Designing a nanobody against a PTS sugar transporter subunit IIA

A phenylalanine projects from a helix of the PTS sugar transporter subunit IIA of Clostridium innocuum, with a tryptophan and a tyrosine about one turn away. This aromatic patch and the neighboring loops form the site for a 117-residue nanobody.

Target sequence: MKDKEEILDIICRNAIEKYKLDDEFLEVIKAREQITSSYFGNCIAVPHPLTPFSDETFVSLGVLKKPIAWDKNHNVRVVMLVSIEKNNPKAFQFWYYMSTFVRNEELLQNFFKKTSFLRFTEILKISLEKDFD

Starting nanobody: QVQLVESGGGLVQPGGSLRLSCAASRSISSIDAAGWYRQAPGKERESVASHWGGDSTVYADSVKGRFTISRDNAKNTVYLQMNSLKPEDTAVYYCTTLEYGNLGFSWGQGTQVTVSS

Modelled complex:
Amino acid sequence: MKDKEEILDIICRNAIEKYKLDDEFLEVIKAREQITSSYFGNCIAVPHPLTPFSDETFVSLGVLKKPIAWDKNHNVRVVMLVSIEKNNPKAFQFWYYMSTFVRNEELLQNFFKKTSFLRFTEILKISLEKDFD
Amino acid sequence: QVQLVESGGGLVQPGGSLRLSCAASRSISSIDAAGWYRQAPGKERESVASHWGGDSTVYADSVKGRFTISRDNAKNTVYLQMNSLKPEDTAVYYCTTLEYGNLGFSWGQGTQVTVSS
């Protein structure tokens, strides 16, 4: 049975390899998580660095077969590892849209019914463009 | 919700300076983000500057080198120092915060900055 630390290890190491990140990325994620839980609602955790860290913005998605404890009060089924590229002027806007997405139960249900990573990124792009048009 | 109150706006000549303040109703955690947005008449609201944990700051290209965001957590206050002001900086400036513990976004009511000769 995998726990929070093991899930973070797996998803972070996959991201390090895919996006050519420094090995310190895992420690940066753990350090942020120790300050406060990255639980954002609706059984979704969003581990992320405290500051914009990477050369490109990415989301790595982990969907768990069954919920795991993420903090004292919450279980999660979805782990969304997020890293925002350095010097991105839209970083605040990204978090606003993320907070909106994790609270929209209809959008989440449609997402998990039909999900590939590609479709998830298109949903975020649509939300991003809509609020700033 | 955190209540935010902006102050320090006003009328200033081109080339002048203003310092905006944003007082928060309670403590701002070291991991919380803060930012300034602006909206001119007939234009979309745009990000001006943001301050993140670890003293990381991000600026819109149009204000780089002229504007500086800072925060004083002991005073629960976020600042925007605006130098070398131009007429195109005329807008209502809004302070915002992101509280990670509850995904809470807060916006102030805004303060008017007018840059005119």

All structures and outcomes here come from computation, and none from an assay. Residues are numbered sequentially along each chain, not by an antibody convention. Each variant changes the nanobody and is compared with the baseline, the best design up to that point.

1. The first variant makes G to W at position 53 in CDR2 and L to E at position 103 in CDR3. G53 grazes target L50 and T51, while L103 rests against target F40 and S99 and forms a backbone hydrogen bond with target R103. With both changes, the nanobody is predicted to bind far worse. No reliable pose emerges. A charge beside the F40 ring may be costly, but the added bulk at 53 could also be responsible.

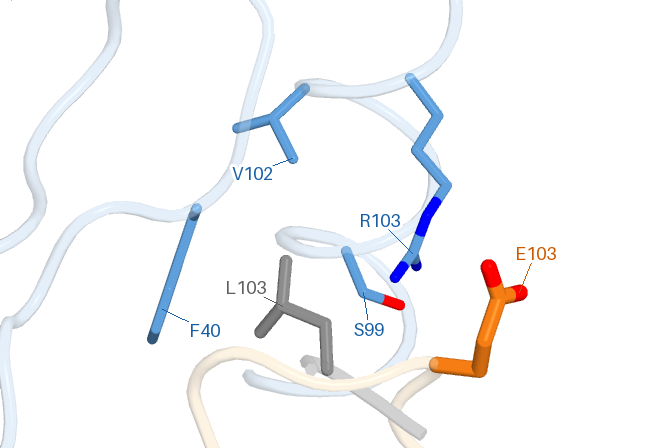
L to E at position 103, with the variant laid onto the earlier pose near target F40, S99 and R103 (old side chain gray, new orange, target residues blue). Here and below, any dashes link polar atoms that lie close in one sampled model; the description keeps to bonds found in a majority of the models.

2. Next come A to G at position 33 in CDR1 and T to R at position 96 in CDR3. Both original residues contact target F92, the projecting phenylalanine. The pair is flagged for a large loss of predicted affinity. The model cannot place this variant with confidence. Removing a methyl group on one side of the ring and adding a long, charged side chain on another plausibly spoils its pocket.

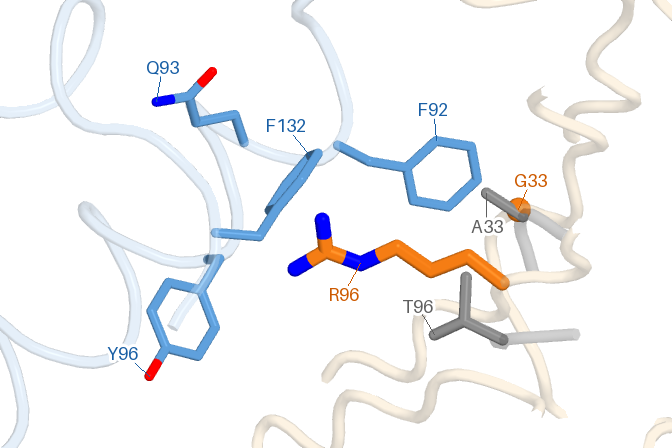
T to R at position 96 and A to G at position 33, with target F92, Q93 and Y96.

3. This variant combines S to G at position 50 and S to T at position 56, both in CDR2, with Y to L at position 100 in CDR3. The original residues touch target F92, T51 and W95, respectively. The computed effect on binding is a reduction. The pose is uncertain, so no contacts are available to explain the loss.

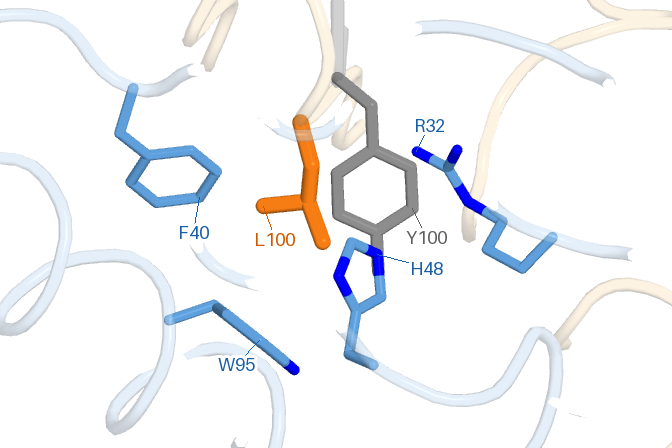
Y to L at position 100, with target R32, F40, H48 and W95.

4. CDR2 receives W to M at position 52 and S to G at position 56. W52 lies against target P52, A91, F92 and W95, and S56 against target T51. If these changes are made, binding is expected to weaken. Again there is no dependable pose. Flexible methionine may be a poor substitute for a broad, rigid ring, although the glycine could contribute.

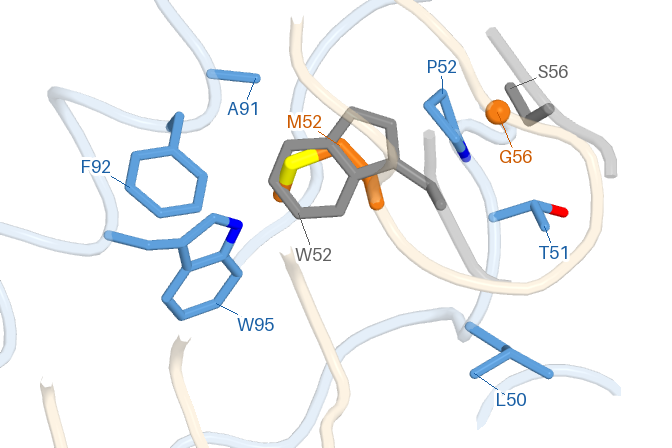
W to M at position 52 and S to G at position 56, with target T51, P52, F92 and W95.

5. Tyrosine enters each CDR: I to Y at position 31, G to Y at position 53 and L to Y at position 98. I31 contacts target I35 and L50, G53 grazes target L50 and T51, and L98 contacts target F92 and W95. The prediction signals an affinity gain, and this variant becomes the baseline. Y31 keeps the old partners, Y53 settles against target L50, and Y98 retains target F92. Binder Y100 gains a hydrogen bond to the L50 backbone, while binder L103 leaves target S99. Fuller coverage of the nonpolar L50 may help, but no single tyrosine can take the credit.

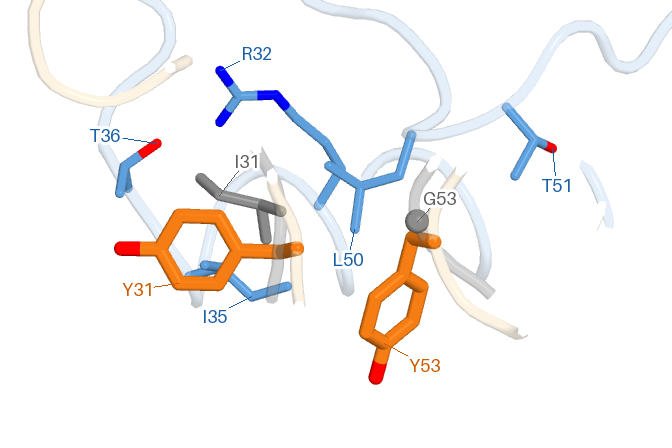
I to Y at position 31 and G to Y at position 53, with target I35, L50 and T51.

6. The only change is L to G at position 103, where leucine contacts target F40 and bonds through its backbone to target R103. Against the baseline, predicted binding falls. The glycine backbone bonds to target S99 instead. Binder Y100 trades its bond to target L50 for contacts with target R32, I35 and T36. The leucine probably both covers F40 and steadies CDR3.

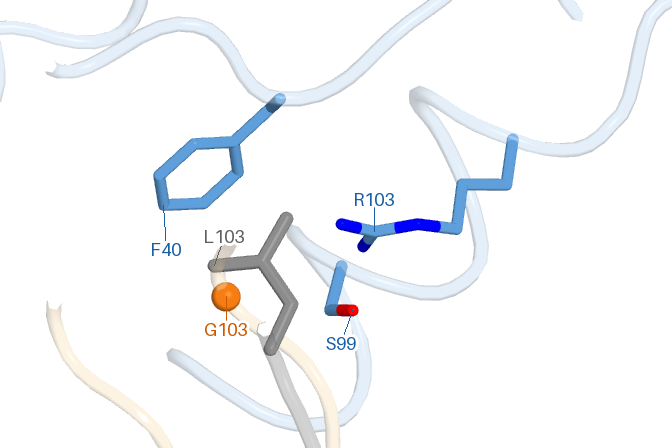
L to G at position 103, with target F40, S99 and R103.

7. This variant makes G to N at position 35 in CDR1 and S to Y at position 56. The original residues only brush target F92 and T51, respectively. With these changes the nanobody is predicted to bind better, and both are carried forward. N35 now meets F92. Y56 lies along target T51 and P52 and hydrogen-bonds to both the backbone and side chain of target N87. Tyrosine seems suited to this spot because its ring can cover a proline while its hydroxyl reaches polar groups, though N35 may share the credit.

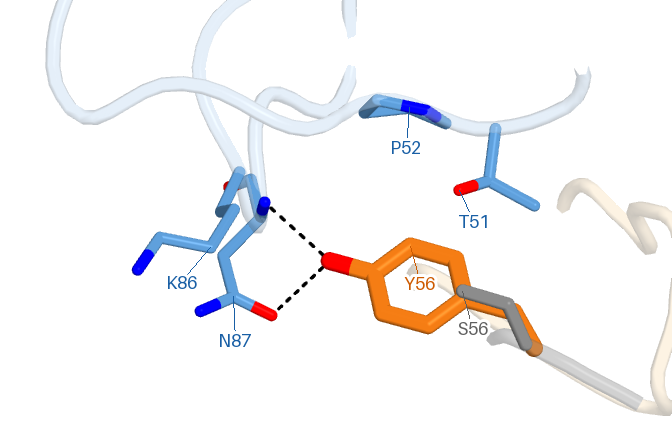
S to Y at position 56, with target T51, P52 and N87.

8. A to G at position 33 is now made alone, removing the methyl group that touches target F92. The model flags a large loss of affinity. Glycine hardly reaches the ring. Elsewhere, binder W52 leaves target T51, binder Y53 takes up that contact, and binder Y100 shifts toward target R32 and T36. The methyl group probably completes the F92 pocket, and glycine may also loosen the backbone. This change could account for much of the loss in variant 2.

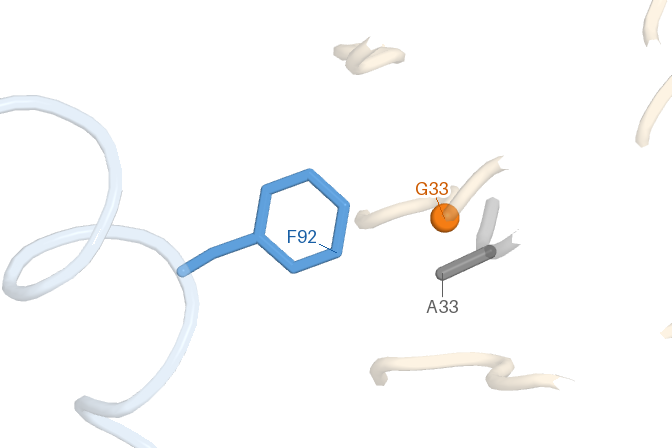
A to G at position 33, with target F92.

9. CDR3 receives T to L at position 96 and F to E at position 105. T96 touches target F92, and F105 sits among target F92, W95, Y96 and S99. The predicted effect is weaker binding. L96 keeps F92 and adds target Y96, but E105 makes no lasting contact, and binder L103 loses target F40 and R103. The likelier cause is the glutamate, a poor partner for an aromatic surface, though the changes are not separated.

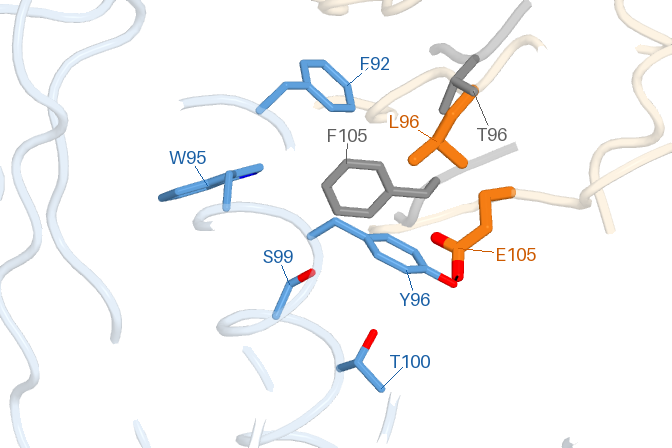
F to E at position 105 and T to L at position 96, with target F92, W95, Y96 and S99.

10. The single change is V to L at position 58 in CDR2, where valine touches target N87, N88 and P89. Binding is expected to improve, and L58 joins the baseline. Leucine keeps only N87, while target W95 passes from binder W52 to binder Y98. The contacts do not clearly explain the gain, which shows that touching more residues is not always better.

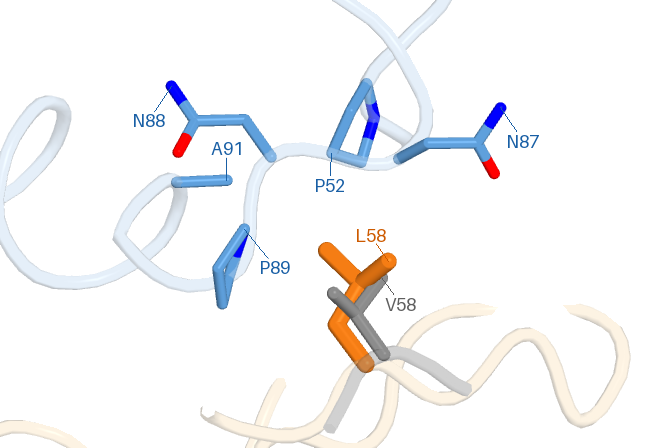
V to L at position 58, with target N87, N88 and P89.

11. This variant makes N to I at position 35 and Y to D at position 53, whose current residues contact target F92 and L50, respectively. The computed warning is of a steep drop in affinity. Both new residues keep those partners, but binder A33 loses target F92, binder Y37 loses target Q93, and binder W52 exchanges target A91 for I84. Branched isoleucine may crowd the F92 pocket, and charged aspartate is a poor match for a leucine.

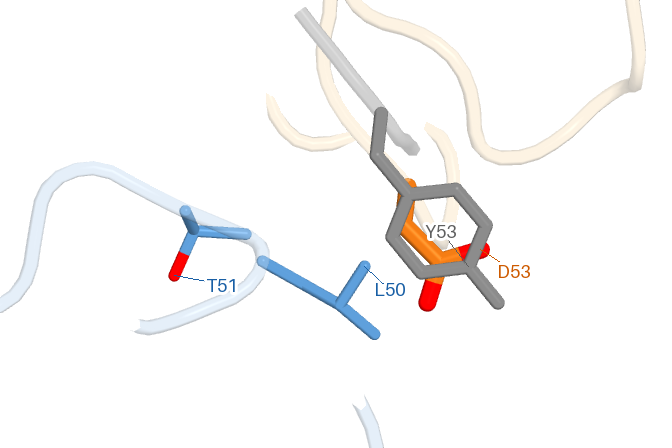
Y to D at position 53, with target L50 and T51.

12. CDR3 receives T to V at position 97 and Y to I at position 100. T97 only skims target F92, while Y100 contacts target R32, H48 and L50. The effect on modelled binding is an improvement, and both changes are kept. V97 remains marginal to the interface. I100 holds R32 and L50 but releases H48, which now hydrogen-bonds to binder Y98. The smaller residue may make room for that bond, while valine may stabilize the strand. Size alone is not shown to help, since leucine at 100 was part of the weaker variant 3.

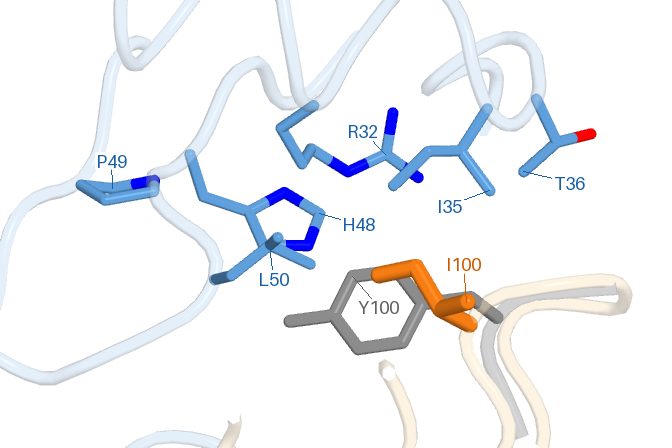
Y to I at position 100, with target R32, H48 and L50.

13. Next are L to R at position 58 and G to V at position 101 in CDR3. L58 contacts target N87, and G101 lightly touches target T36. If both are made, the nanobody is predicted to bind much worse. No trustworthy pose results. Arginine may fit badly against the target loop, or valine may forbid a turn that glycine allows.

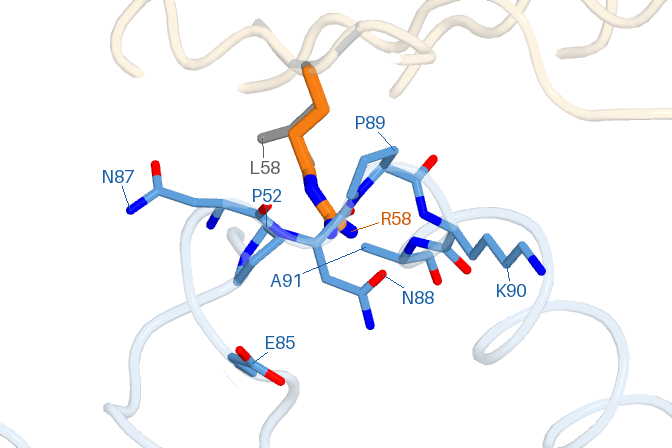
L to R at position 58, with the variant laid onto the earlier pose near target N87, N88 and P89.

14. This variant combines Y to F at position 31, Y to I at position 53 and L to F at position 58. Y31 contacts target I35 and L50, Y53 target L50, and L58 target N87. The set is flagged for a major loss of predicted affinity. The pose moves: F31 has no stable partner, I53 meets target I35, and F58 meets target P52. Binder D32 gains a salt bridge to target R32 and a hydrogen bond to target H48, while binder Y98 loses its bond to H48. The new polar contacts apparently cannot make up for the displaced packing.

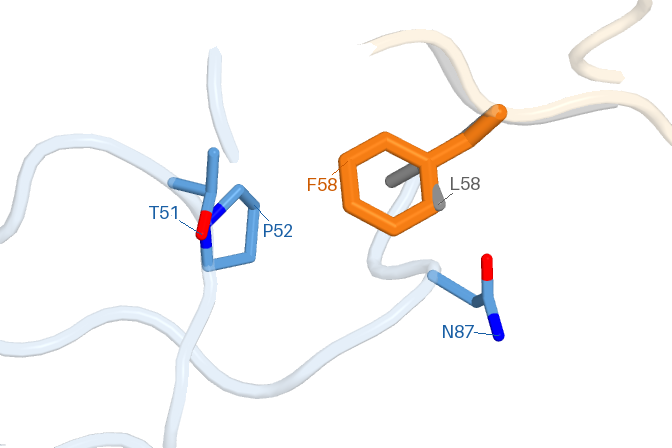
L to F at position 58, with the old binder laid onto the new pose near target T51, P52 and N87.

15. The changes are S to P at position 50 and Y to W at position 98. S50 grazes target F92, and Y98 contacts target F92 and W95 while bonding to target H48. Computed binding is sharply reduced. P50 meets target P89 and F92, and W98 turns toward target F40, W95 and S99, giving up H48 and F92. Binder D32 again pairs with target R32, and binder Y31 loses its partners. The larger ring may displace the nanobody, or proline may distort its strand.

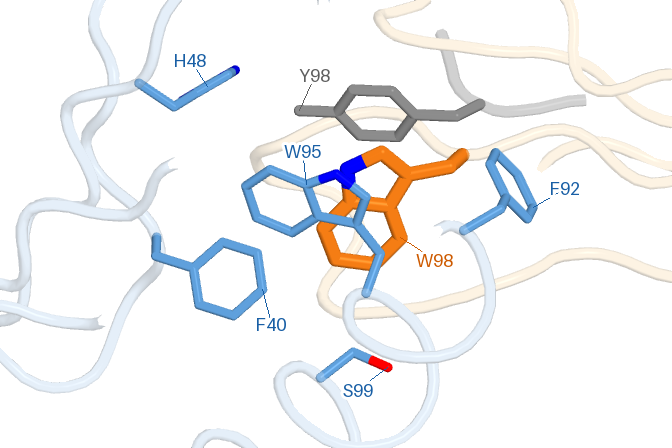
Y to W at position 98, with target F40, H48, F92 and W95.

16. This variant makes N to F at position 35, beside target F92, and Y to L at position 53, beside target L50. With these changes, binding is expected to be far weaker. Both contacts survive, but the pose shifts. Binder A33 loses F92 and binder Y31 loses target I35 and L50, as the salt bridge from binder D32 reappears. As in variant 11, a nonpolar residue at 35 may overfill the pocket, but both variants also remove Y53.

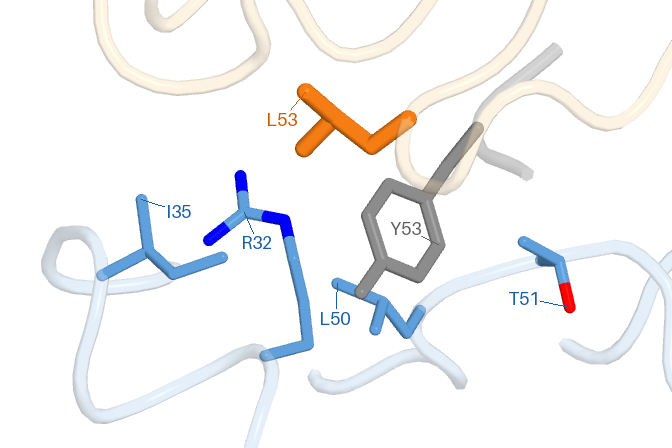
Y to L at position 53, with target I35, L50 and T51.

17. Two CDR2 residues revert, through Y to G at position 53 and Y to S at position 56. Y53 covers target L50, while Y56 contacts target T51 and P52 and bonds to target N87. The prediction points to a large affinity loss. G53 only brushes T51, and S56 has no persistent contact. Binder L58 reaches target P52, but this evidently does not replace the rings and hydrogen bonds. The two tyrosines matter at least as a pair.

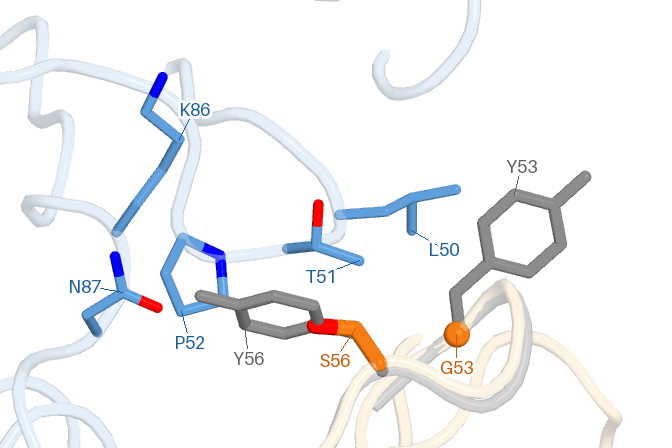
Y to S at position 56 and Y to G at position 53, with target L50, T51, P52 and N87.

The best design overall is variant 12, which carries Y31, N35, Y53, Y56, L58, V97, Y98 and I100. It is predicted to bind far better than the starting nanobody, and its interface is modelled with confidence.

Final nanobody: QVQLVESGGGLVQPGGSLRLSCAASRSISSYDAANWYRQAPGKERESVASHWYGDYTLYADSVKGRFTISRDNAKNTVYLQMNSLKPEDTAVYYCTVYEIGNLGFSWGQGTQVTVSS

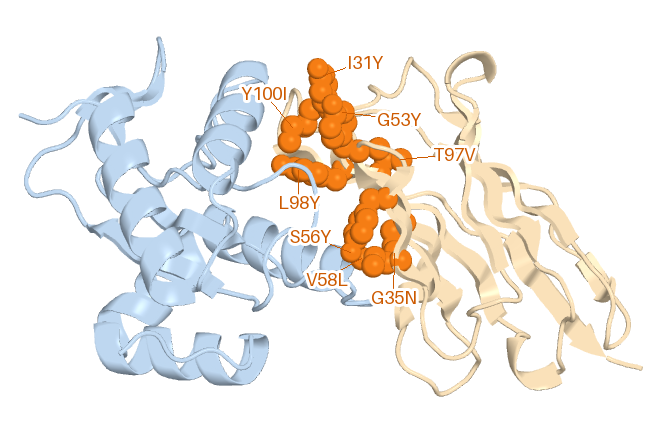
The final complex, with the target pale blue, the nanobody pale orange and the side chains that differ from the start as orange spheres.

The predictions favor a close-fitting pocket around target F92, built from small binder residues A33, N35 and T96 and aromatic Y37, W52, Y98 and F105. F105 also covers target W95 and Y96, and Y98 bonds to target H48. Around this core, they favor binder Y31, Y53 and I100 over target L50, Y56 bridging target P52 and N87, leucine at 58, and L103 against target F40. The evidence is firmest for A33, L58 and L103, each tested alone.

The predictions disfavor glycine at binder positions 33 and 103. Less directly, they argue against charged residues at 53, 58, 96, 103 and 105, bulky nonpolar residues at 35, and replacing W52 or the tyrosines at 31, 53, 56 and 98. A new salt bridge to target R32 does not appear to be worth the loss of this packing.